# Mutational analysis of a nanobody against an SPW repeat protein

The target is an SPW repeat protein from Planctomycetaceae, or possibly one domain of it: MQGFVKFNKGVMSMPKPIKAWLFVLIFFNGFTPILFLHHTEAQATLAAIFGAALLMSFLTARFGFTRILGLGHILWIPLVGWLAMRLNQIPPDDSFGLWVRGVIVVNSLSLIMDIIDVIRYARGDHKELVPDL

The starting binder is a nanobody (VHH): QVQLVESGGGLAKPGGSLRLSCVATGTIDGYYIMGWYRQAPGKDRELVAEIKSLGDTKYADSVKGRFTISRDDAKNAVYLQMSDLKSEDTAVYYCNIRIYPYGLLHDDTYNYWGQGTRVTVSS

Computed backbone of the complex, before any changes:
Amino acid sequence: MQGFVKFNKGVMSMPKPIKAWLFVLIFFNGFTPILFLHHTEAQATLAAIFGAALLMSFLTARFGFTRILGLGHILWIPLVGWLAMRLNQIPPDDSFGLWVRGVIVVNSLSLIMDIIDVIRYARGDHKELVPDL
Amino acid sequence: QVQLVESGGGLAKPGGSLRLSCVATGTIDGYYIMGWYRQAPGKDRELVAEIKSLGDTKYADSVKGRFTISRDDAKNAVYLQMSDLKSEDTAVYYCNIRIYPYGLLHDDTYNYWGQGTRVTVSS
């Protein structure tokens, strides 16, 4: 079965604060970089979120809608690191510079949450987060 | 904390109808399943009908076609319309909600029950 459908049903069943946070992530990683497509930073950010979508669909299909999905944003680790190294060359006084800093902040916060989920999975919490998907 | 208040039980004759109501108070966030269970004297509690937060319904085989579950999101209420009542429908009916919130640091499932409302079907 394709994990894409199961993944999206799981997301739609999450509490409102989690869904709001996911919208913030999509805004910064999916919608906003379209405005900056001539920048390599925006291209890399879009590639990473497409990669994340594929990986989360795969993890859901292989392991279920579980805390293993914390691995779904693993590409944000090199992305955030690379963006942070480029900050000296990207002033914060225009919309692009503010956007880059926003991505660093929101993706880093997401990665902290992802690490906690992966640790819990590794320690034995393998249960489906939403029953009957 | 969720509290469930049931109403609508009582005495009915075979072939009659009753409508059970359950109003939930408090905060409900995340995936949930609301429904009705019943327990006849000397028997185990059994599922009668349930409705999921995304709208899907499930019925026990013994009540399919006779009972209908519905939900009013504005009132945080769930209803069980019971038609063509039979003596084997005699039981205490309990409202239930199961809530599956995702928590980063917690993963408790919350399970709340009403006090029960008696339904008696006899001639």

Residues are numbered sequentially along each chain, not by an antibody scheme. The site on the target comprises a stretch from Lys9 to Ile18, the helical residues Arg67, Met113, Ile116 and Arg120, and a C-terminal loop from Asp125 to Leu133. It offers both nonpolar and charged side chains to the binder's three variable loops, CDR1 to CDR3.

Every verdict on binding, like every structure, comes from computation rather than measurement. Each candidate is made from the running best and compared with it.

## 1. Asp108→Glu and Thr109→Val

Together, Asp108→Glu and Thr109→Val are predicted to be neutral. Neither CDR3 position holds a steady contact with the target before or after, which may explain why a longer acid and the loss of a hydroxyl matter little. Binder Tyr102 gains contact with target Arg67, but the starting design remains the running best.

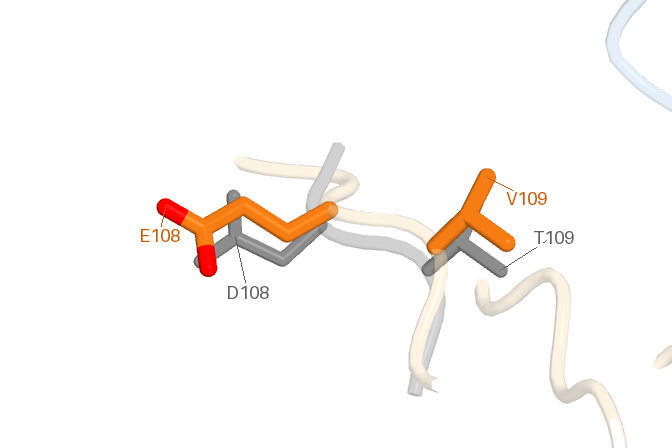
Asp108→Glu and Thr109→Val, with old side chains gray and new ones orange; target residues, otherwise blue, are too distant to appear. Only one of the repeated predictions is pictured each time, with dashes for its possible hydrogen bonds; some don't hold up in repeat predictions, and the text doesn't count them.

## 2. Tyr100→Trp and Tyr102→Ile

Predicted affinity is lower with Tyr100→Trp and Tyr102→Ile in CDR3. In the running best, binder Tyr100 rests against target Pro131, while Tyr102 lies among target Met14, Pro15, Ile18 and Leu129 and hydrogen-bonds to Asp117. The candidate cannot be placed reliably, so its contacts are unknown. Tryptophan's bulk or isoleucine's lack of a ring and hydroxyl could be responsible.

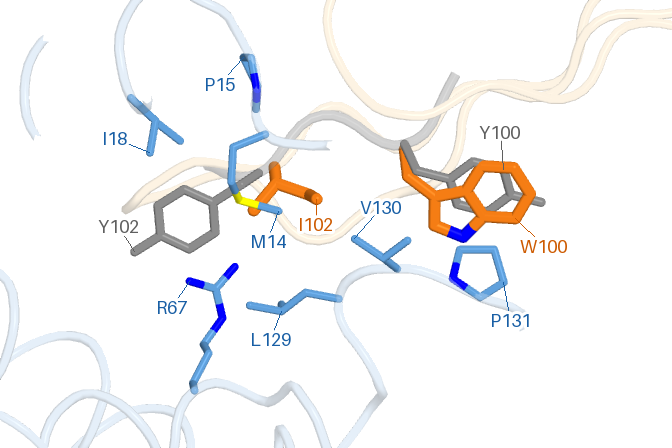
Tyr100→Trp and Tyr102→Ile near target Met14, Pro15, Ile18, Leu129 and Pro131.

## 3. Tyr102→Lys

On its own, Tyr102→Lys is predicted to be severely damaging. No dependable bound structure emerges. A flexible cation is probably a poor substitute for an aromatic ring in this largely nonpolar patch, particularly with target Arg67 nearby. The binder keeps its tyrosine.

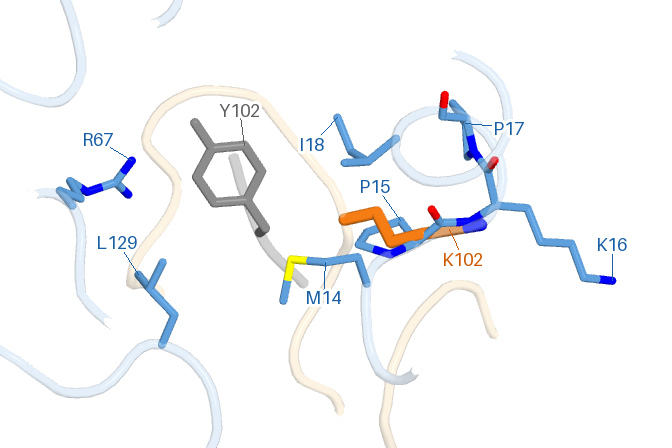
Tyr102→Lys, laid onto the earlier design's pose, beside target Met14, Pro15, Ile18, Arg67 and Leu129.

## 4. Ile99→Leu

The CDR3 mutation Ile99→Leu is predicted to be beneficial, and this candidate becomes the running best. Neither residue steadily touches the target, so contacts do not explain the gain. Moving the side chain's branch point away from the backbone may help the loop settle.

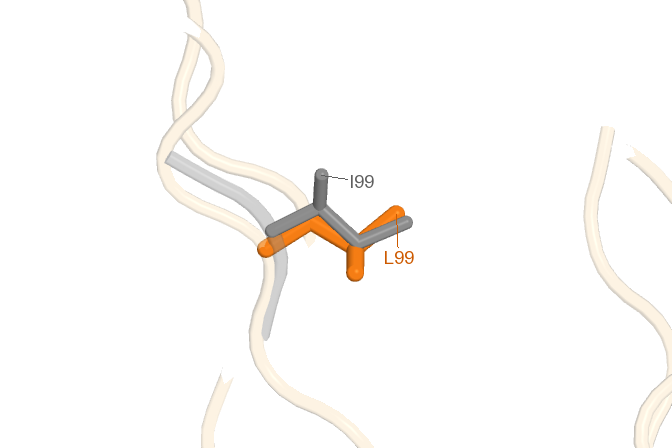
Ile99→Leu, with no target residue close enough to draw.

## 5. Tyr100→Phe

Tyr100→Phe is predicted to be tolerated, with no gain, and is not carried forward. Both rings lie against target Pro131, suggesting that this contact does not need the hydroxyl. A salt bridge between binder Asp107 and target Arg67 disappears without evident cost.

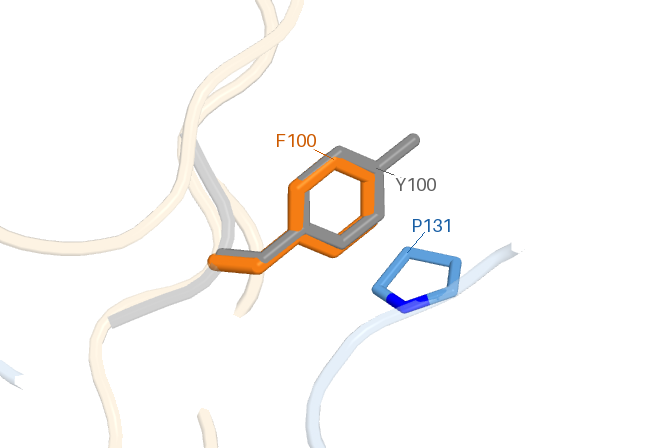
Tyr100→Phe beside target Pro131.

## 6. Asp29→Leu and Gly30→Glu

With Asp29→Leu and Gly30→Glu in CDR1, predicted affinity is far lower. Binder Asp29 ordinarily sits against target Pro15 and Lys16 and hydrogen-bonds to the Lys16 backbone, while Gly30 grazes target Ser13, Met14 and Pro15. Leucine's side chain cannot form that bond, and glutamate may crowd the space beside the target. Either could contribute, but the candidate has no trustworthy pose to examine.

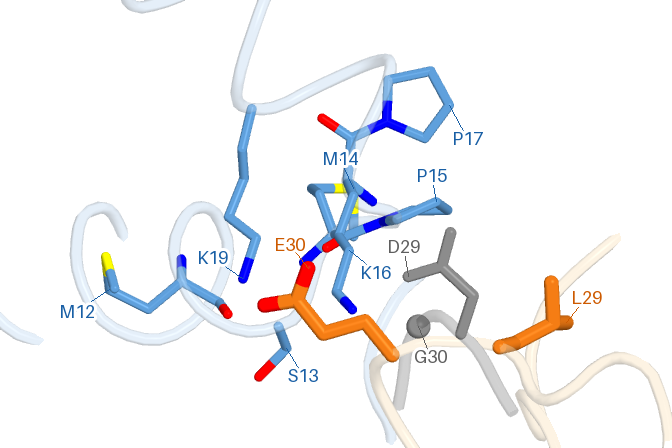
Asp29→Leu and Gly30→Glu, laid onto the earlier design's pose, near target Ser13, Met14, Pro15 and Lys16.

## 7. Asp29→Tyr and Leu54→Tyr

Combining Asp29→Tyr with Leu54→Tyr is predicted to be strongly deleterious. The binder again gives up the aspartate that bonds to target Lys16, and its placement is again uncertain. Leu54, in CDR2, only brushes target Lys9, Ser13 and Leu133 in the running best. Suspicion falls on the loss of Asp29, shared with the previous candidate, although neither candidate isolates it.

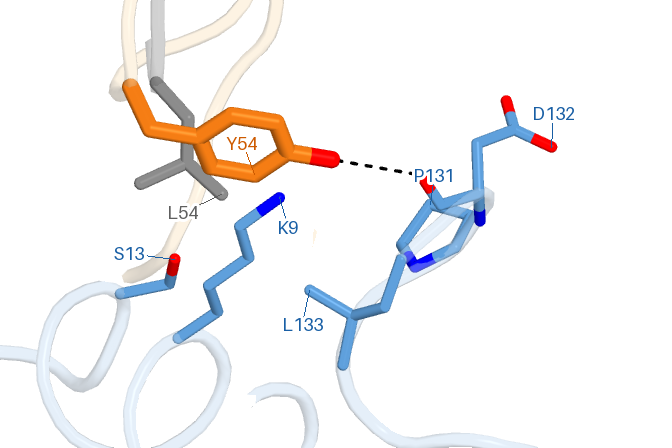
Leu54→Tyr near target Lys9, Ser13, Pro131, Asp132 and Leu133.

## 8. Asp108→Glu

Tested alone, Asp108→Glu leaves predicted affinity about the same. Neither acid engages the target steadily, so the extra methylene appears to have nothing to reach. The running best keeps Asp108.

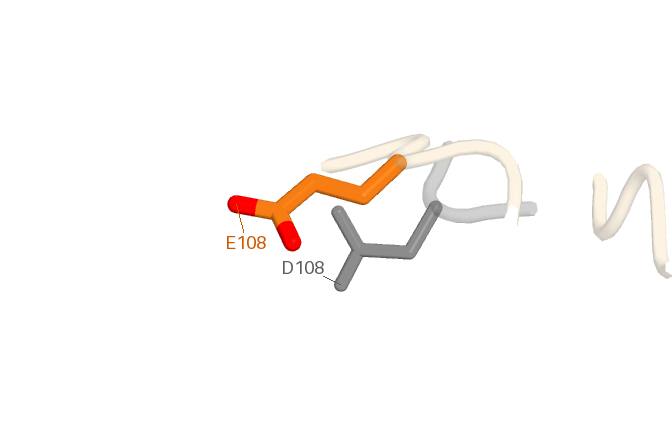
Asp108→Glu, with no target residue in drawing range.

## 9. Pro101→Gly

Pro101→Gly is predicted to be advantageous and joins Leu99 in the running best. This CDR3 position has no lasting target contact in either form, but the interface shifts elsewhere. Binder Tyr31 and Lys52 come to rest against target Asp132, with Tyr31 also hydrogen-bonding to it. Tyr31 loses its packing with target Ser13 and its bond to the Pro131 backbone, and binder Tyr100 leaves Pro131. Exchanging rigid proline for flexible glycine may let the binder seat itself more favorably.

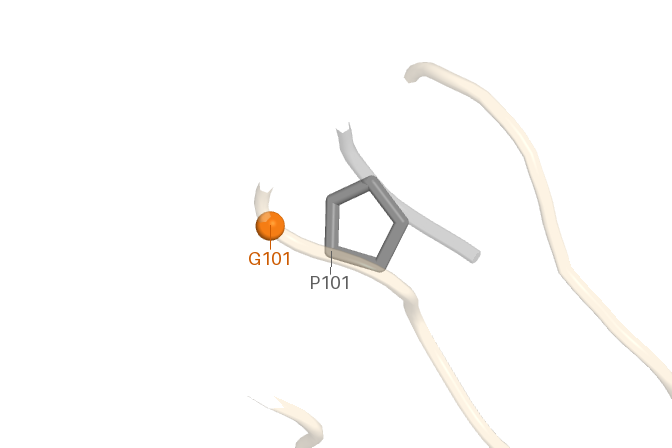
Pro101→Gly, with no target residue near enough to show.

## 10. Asp56→Pro and Tyr102→Met

The pair Asp56→Pro and Tyr102→Met is predicted to be damaging and is dropped. In CDR2, proline removes a like-charge approach to target Asp132, but also the packing against it. Binder Tyr102, which now touches target Lys127 and Leu129, hydrogen-bonds to the Leu129 backbone; methionine touches target Met14 and Leu129 without that bond.

Among other shifts, target Asp132 gains a salt bridge with binder Lys52 and loses its contacts with Tyr31. A cost from replacing Tyr102 would fit candidates 2 and 3, though proline may also strain CDR2.

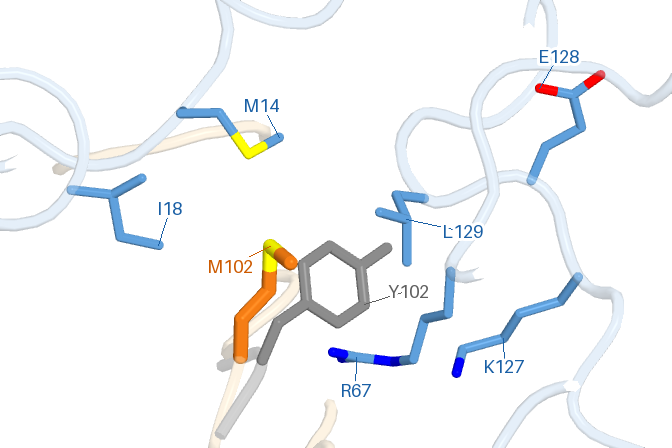
Tyr102→Met among target Met14, Ile18, Arg67, Lys127 and Leu129.

## 11. Leu105→Ile and Asn111→Asp

Predicted affinity is higher after Leu105→Ile and Asn111→Asp, and both CDR3 mutations are carried forward. Their own contacts do not account for this: binder Leu105 leans on target Ile116, isoleucine merely skims target Arg120, and position 111 has no steady partner either way.

The benefit may be indirect. Binder Tyr100 returns to target Pro131, and Tyr102 trades target Lys127 for the nonpolar Pro15 and Ile18. Which mutation brings this about is unresolved.

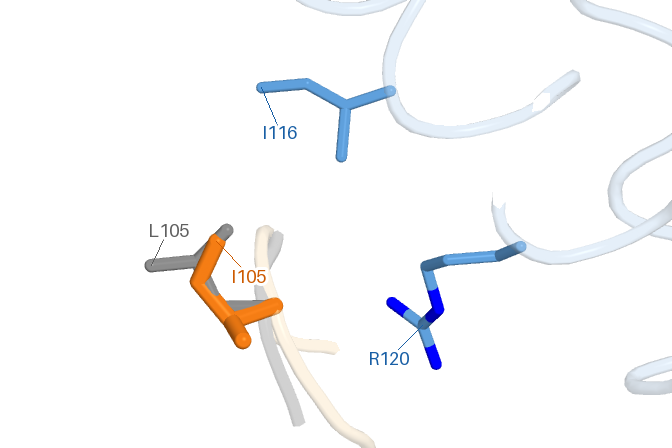
Leu105→Ile near target Ile116 and Arg120.

## 12. Asp108→Glu

In the updated CDR3, Asp108→Glu is predicted to be neutral once more. Despite the changes around it, the position still finds no stable partner on the target with either acid, and the running best stands.

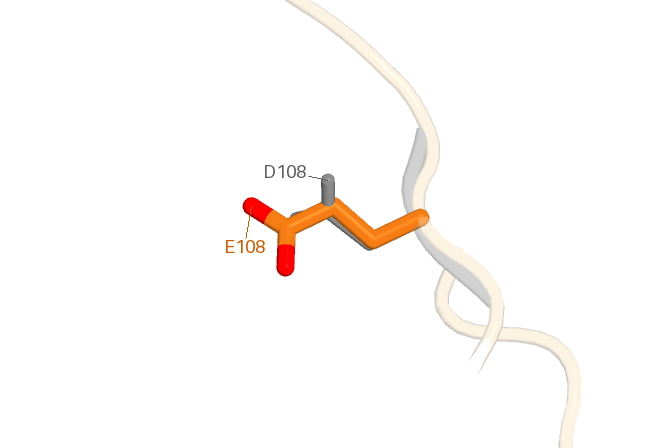
Asp108→Glu, with the target too distant to be drawn.

## 13. Tyr100→Phe and Asp108→Glu

Making Tyr100→Phe and Asp108→Glu together is predicted to be tolerated but no better, so neither is retained. Phenylalanine preserves the contact with target Pro131, and binder residue 108 remains unengaged. This agrees with how each mutation behaves alone.

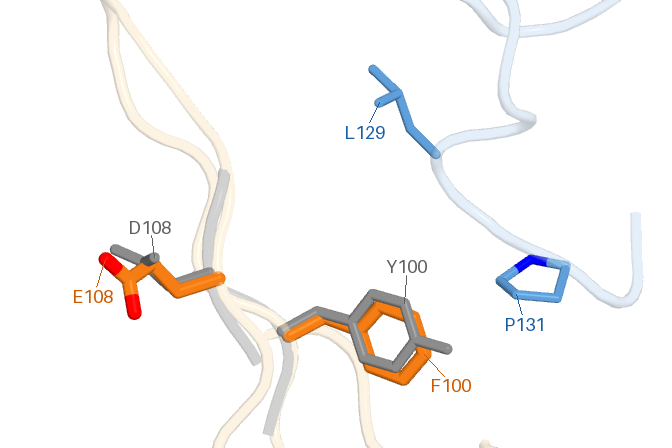
Tyr100→Phe and Asp108→Glu, with target Leu129 and Pro131.

## 14. Ser53→Gly and Leu54→Phe

The CDR2 mutations Ser53→Gly and Leu54→Phe are predicted to be beneficial, and both enter the running best. Binder residue 53 makes only glancing contact with target Asp132 in either form. Phe54 keeps leucine's backbone hydrogen bond to Asp132 and its packing with target Asp132 and Leu133, and also reaches target Lys9 and Val130. Binder Tyr31 shifts some packing from Asp132 to target Ser13.

The broader ring plausibly covers more of the surface between the target's two ends, although glycine may contribute by loosening the loop.

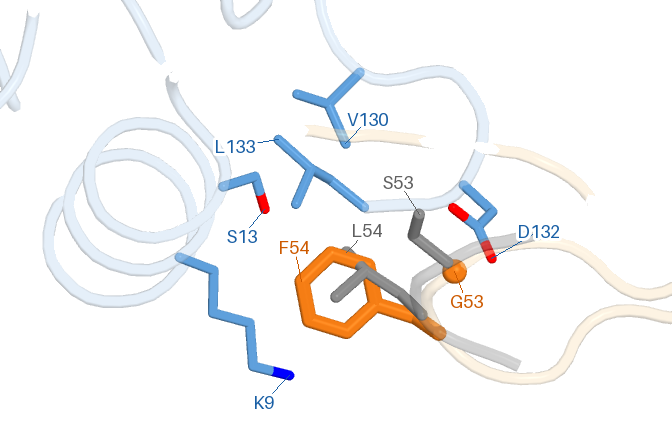
Ser53→Gly and Leu54→Phe beside target Lys9, Ser13, Val130, Asp132 and Leu133.

## 15. Phe54→Leu and Asp107→Gly

Predicted affinity is much lower with Phe54→Leu and Asp107→Gly, and neither is kept. Leucine loses target Lys9 but retains the other contacts at position 54. In CDR3, Asp107 forms salt bridges with target Arg67, Arg120 and Lys127, whereas glycine offers only a backbone hydrogen bond to Lys127. Binder Gly103 also loses its backbone bond to Arg67.

Removing the acid from this basic cluster probably outweighs any relief of repulsion from target Asp125, but the two mutations are not tested separately.

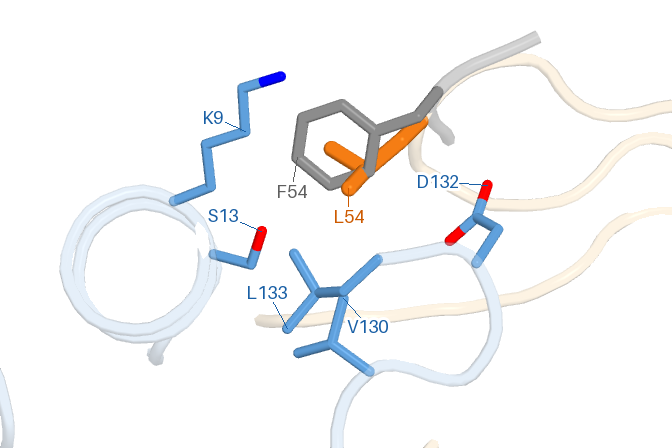
Phe54→Leu beside target Lys9, Ser13, Val130, Asp132 and Leu133.

## The resulting design and the target's preferences

The best design overall is candidate 14: QVQLVESGGGLAKPGGSLRLSCVATGTIDGYYIMGWYRQAPGKDRELVAEIKGFGDTKYADSVKGRFTISRDDAKNAVYLQMSDLKSEDTAVYYCNIRLYGYGLIHDDTYDYWGQGTRVTVSS

It carries Ser53→Gly, Leu54→Phe, Ile99→Leu, Pro101→Gly, Leu105→Ile and Asn111→Asp. Its predicted affinity is far higher than that of the starting design, and its interface is modelled with confidence.

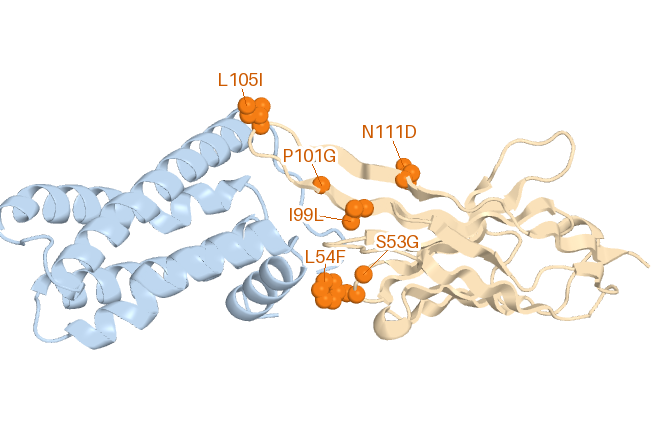
The final complex, with the target pale blue, the binder pale orange and side chains that differ from the start as orange spheres.

The predictions favor aromatic rings over the target's nonpolar patches. Binder Tyr102 covers target Met14, Pro15, Ile18 and Leu129 and hydrogen-bonds to the Leu129 backbone. Binder Phe54, introduced with Gly53, spans target Lys9 and the C-terminal loop, and either tyrosine or phenylalanine at position 100 suits target Pro131. Two untested binder residues add to this surface: Tyr31 against target Ser13, Val130 and Pro131, and Leu104 against target Met113 and Ile116.

The favored polar anchors are binder Asp29, beside target Lys16, and Asp107, within the target's basic cluster. CDR3 positions with little direct contact also count, with Leu99, Gly101 and the Ile105 and Asp111 pair preferred, perhaps for their effect on loop shape. Lengthening the acid at 108 offers no predicted gain.

The predictions argue most directly against lysine at binder position 102. On the evidence of paired mutations, they also discourage isoleucine or methionine there, and the replacement of Asp29, Gly30 or Asp107.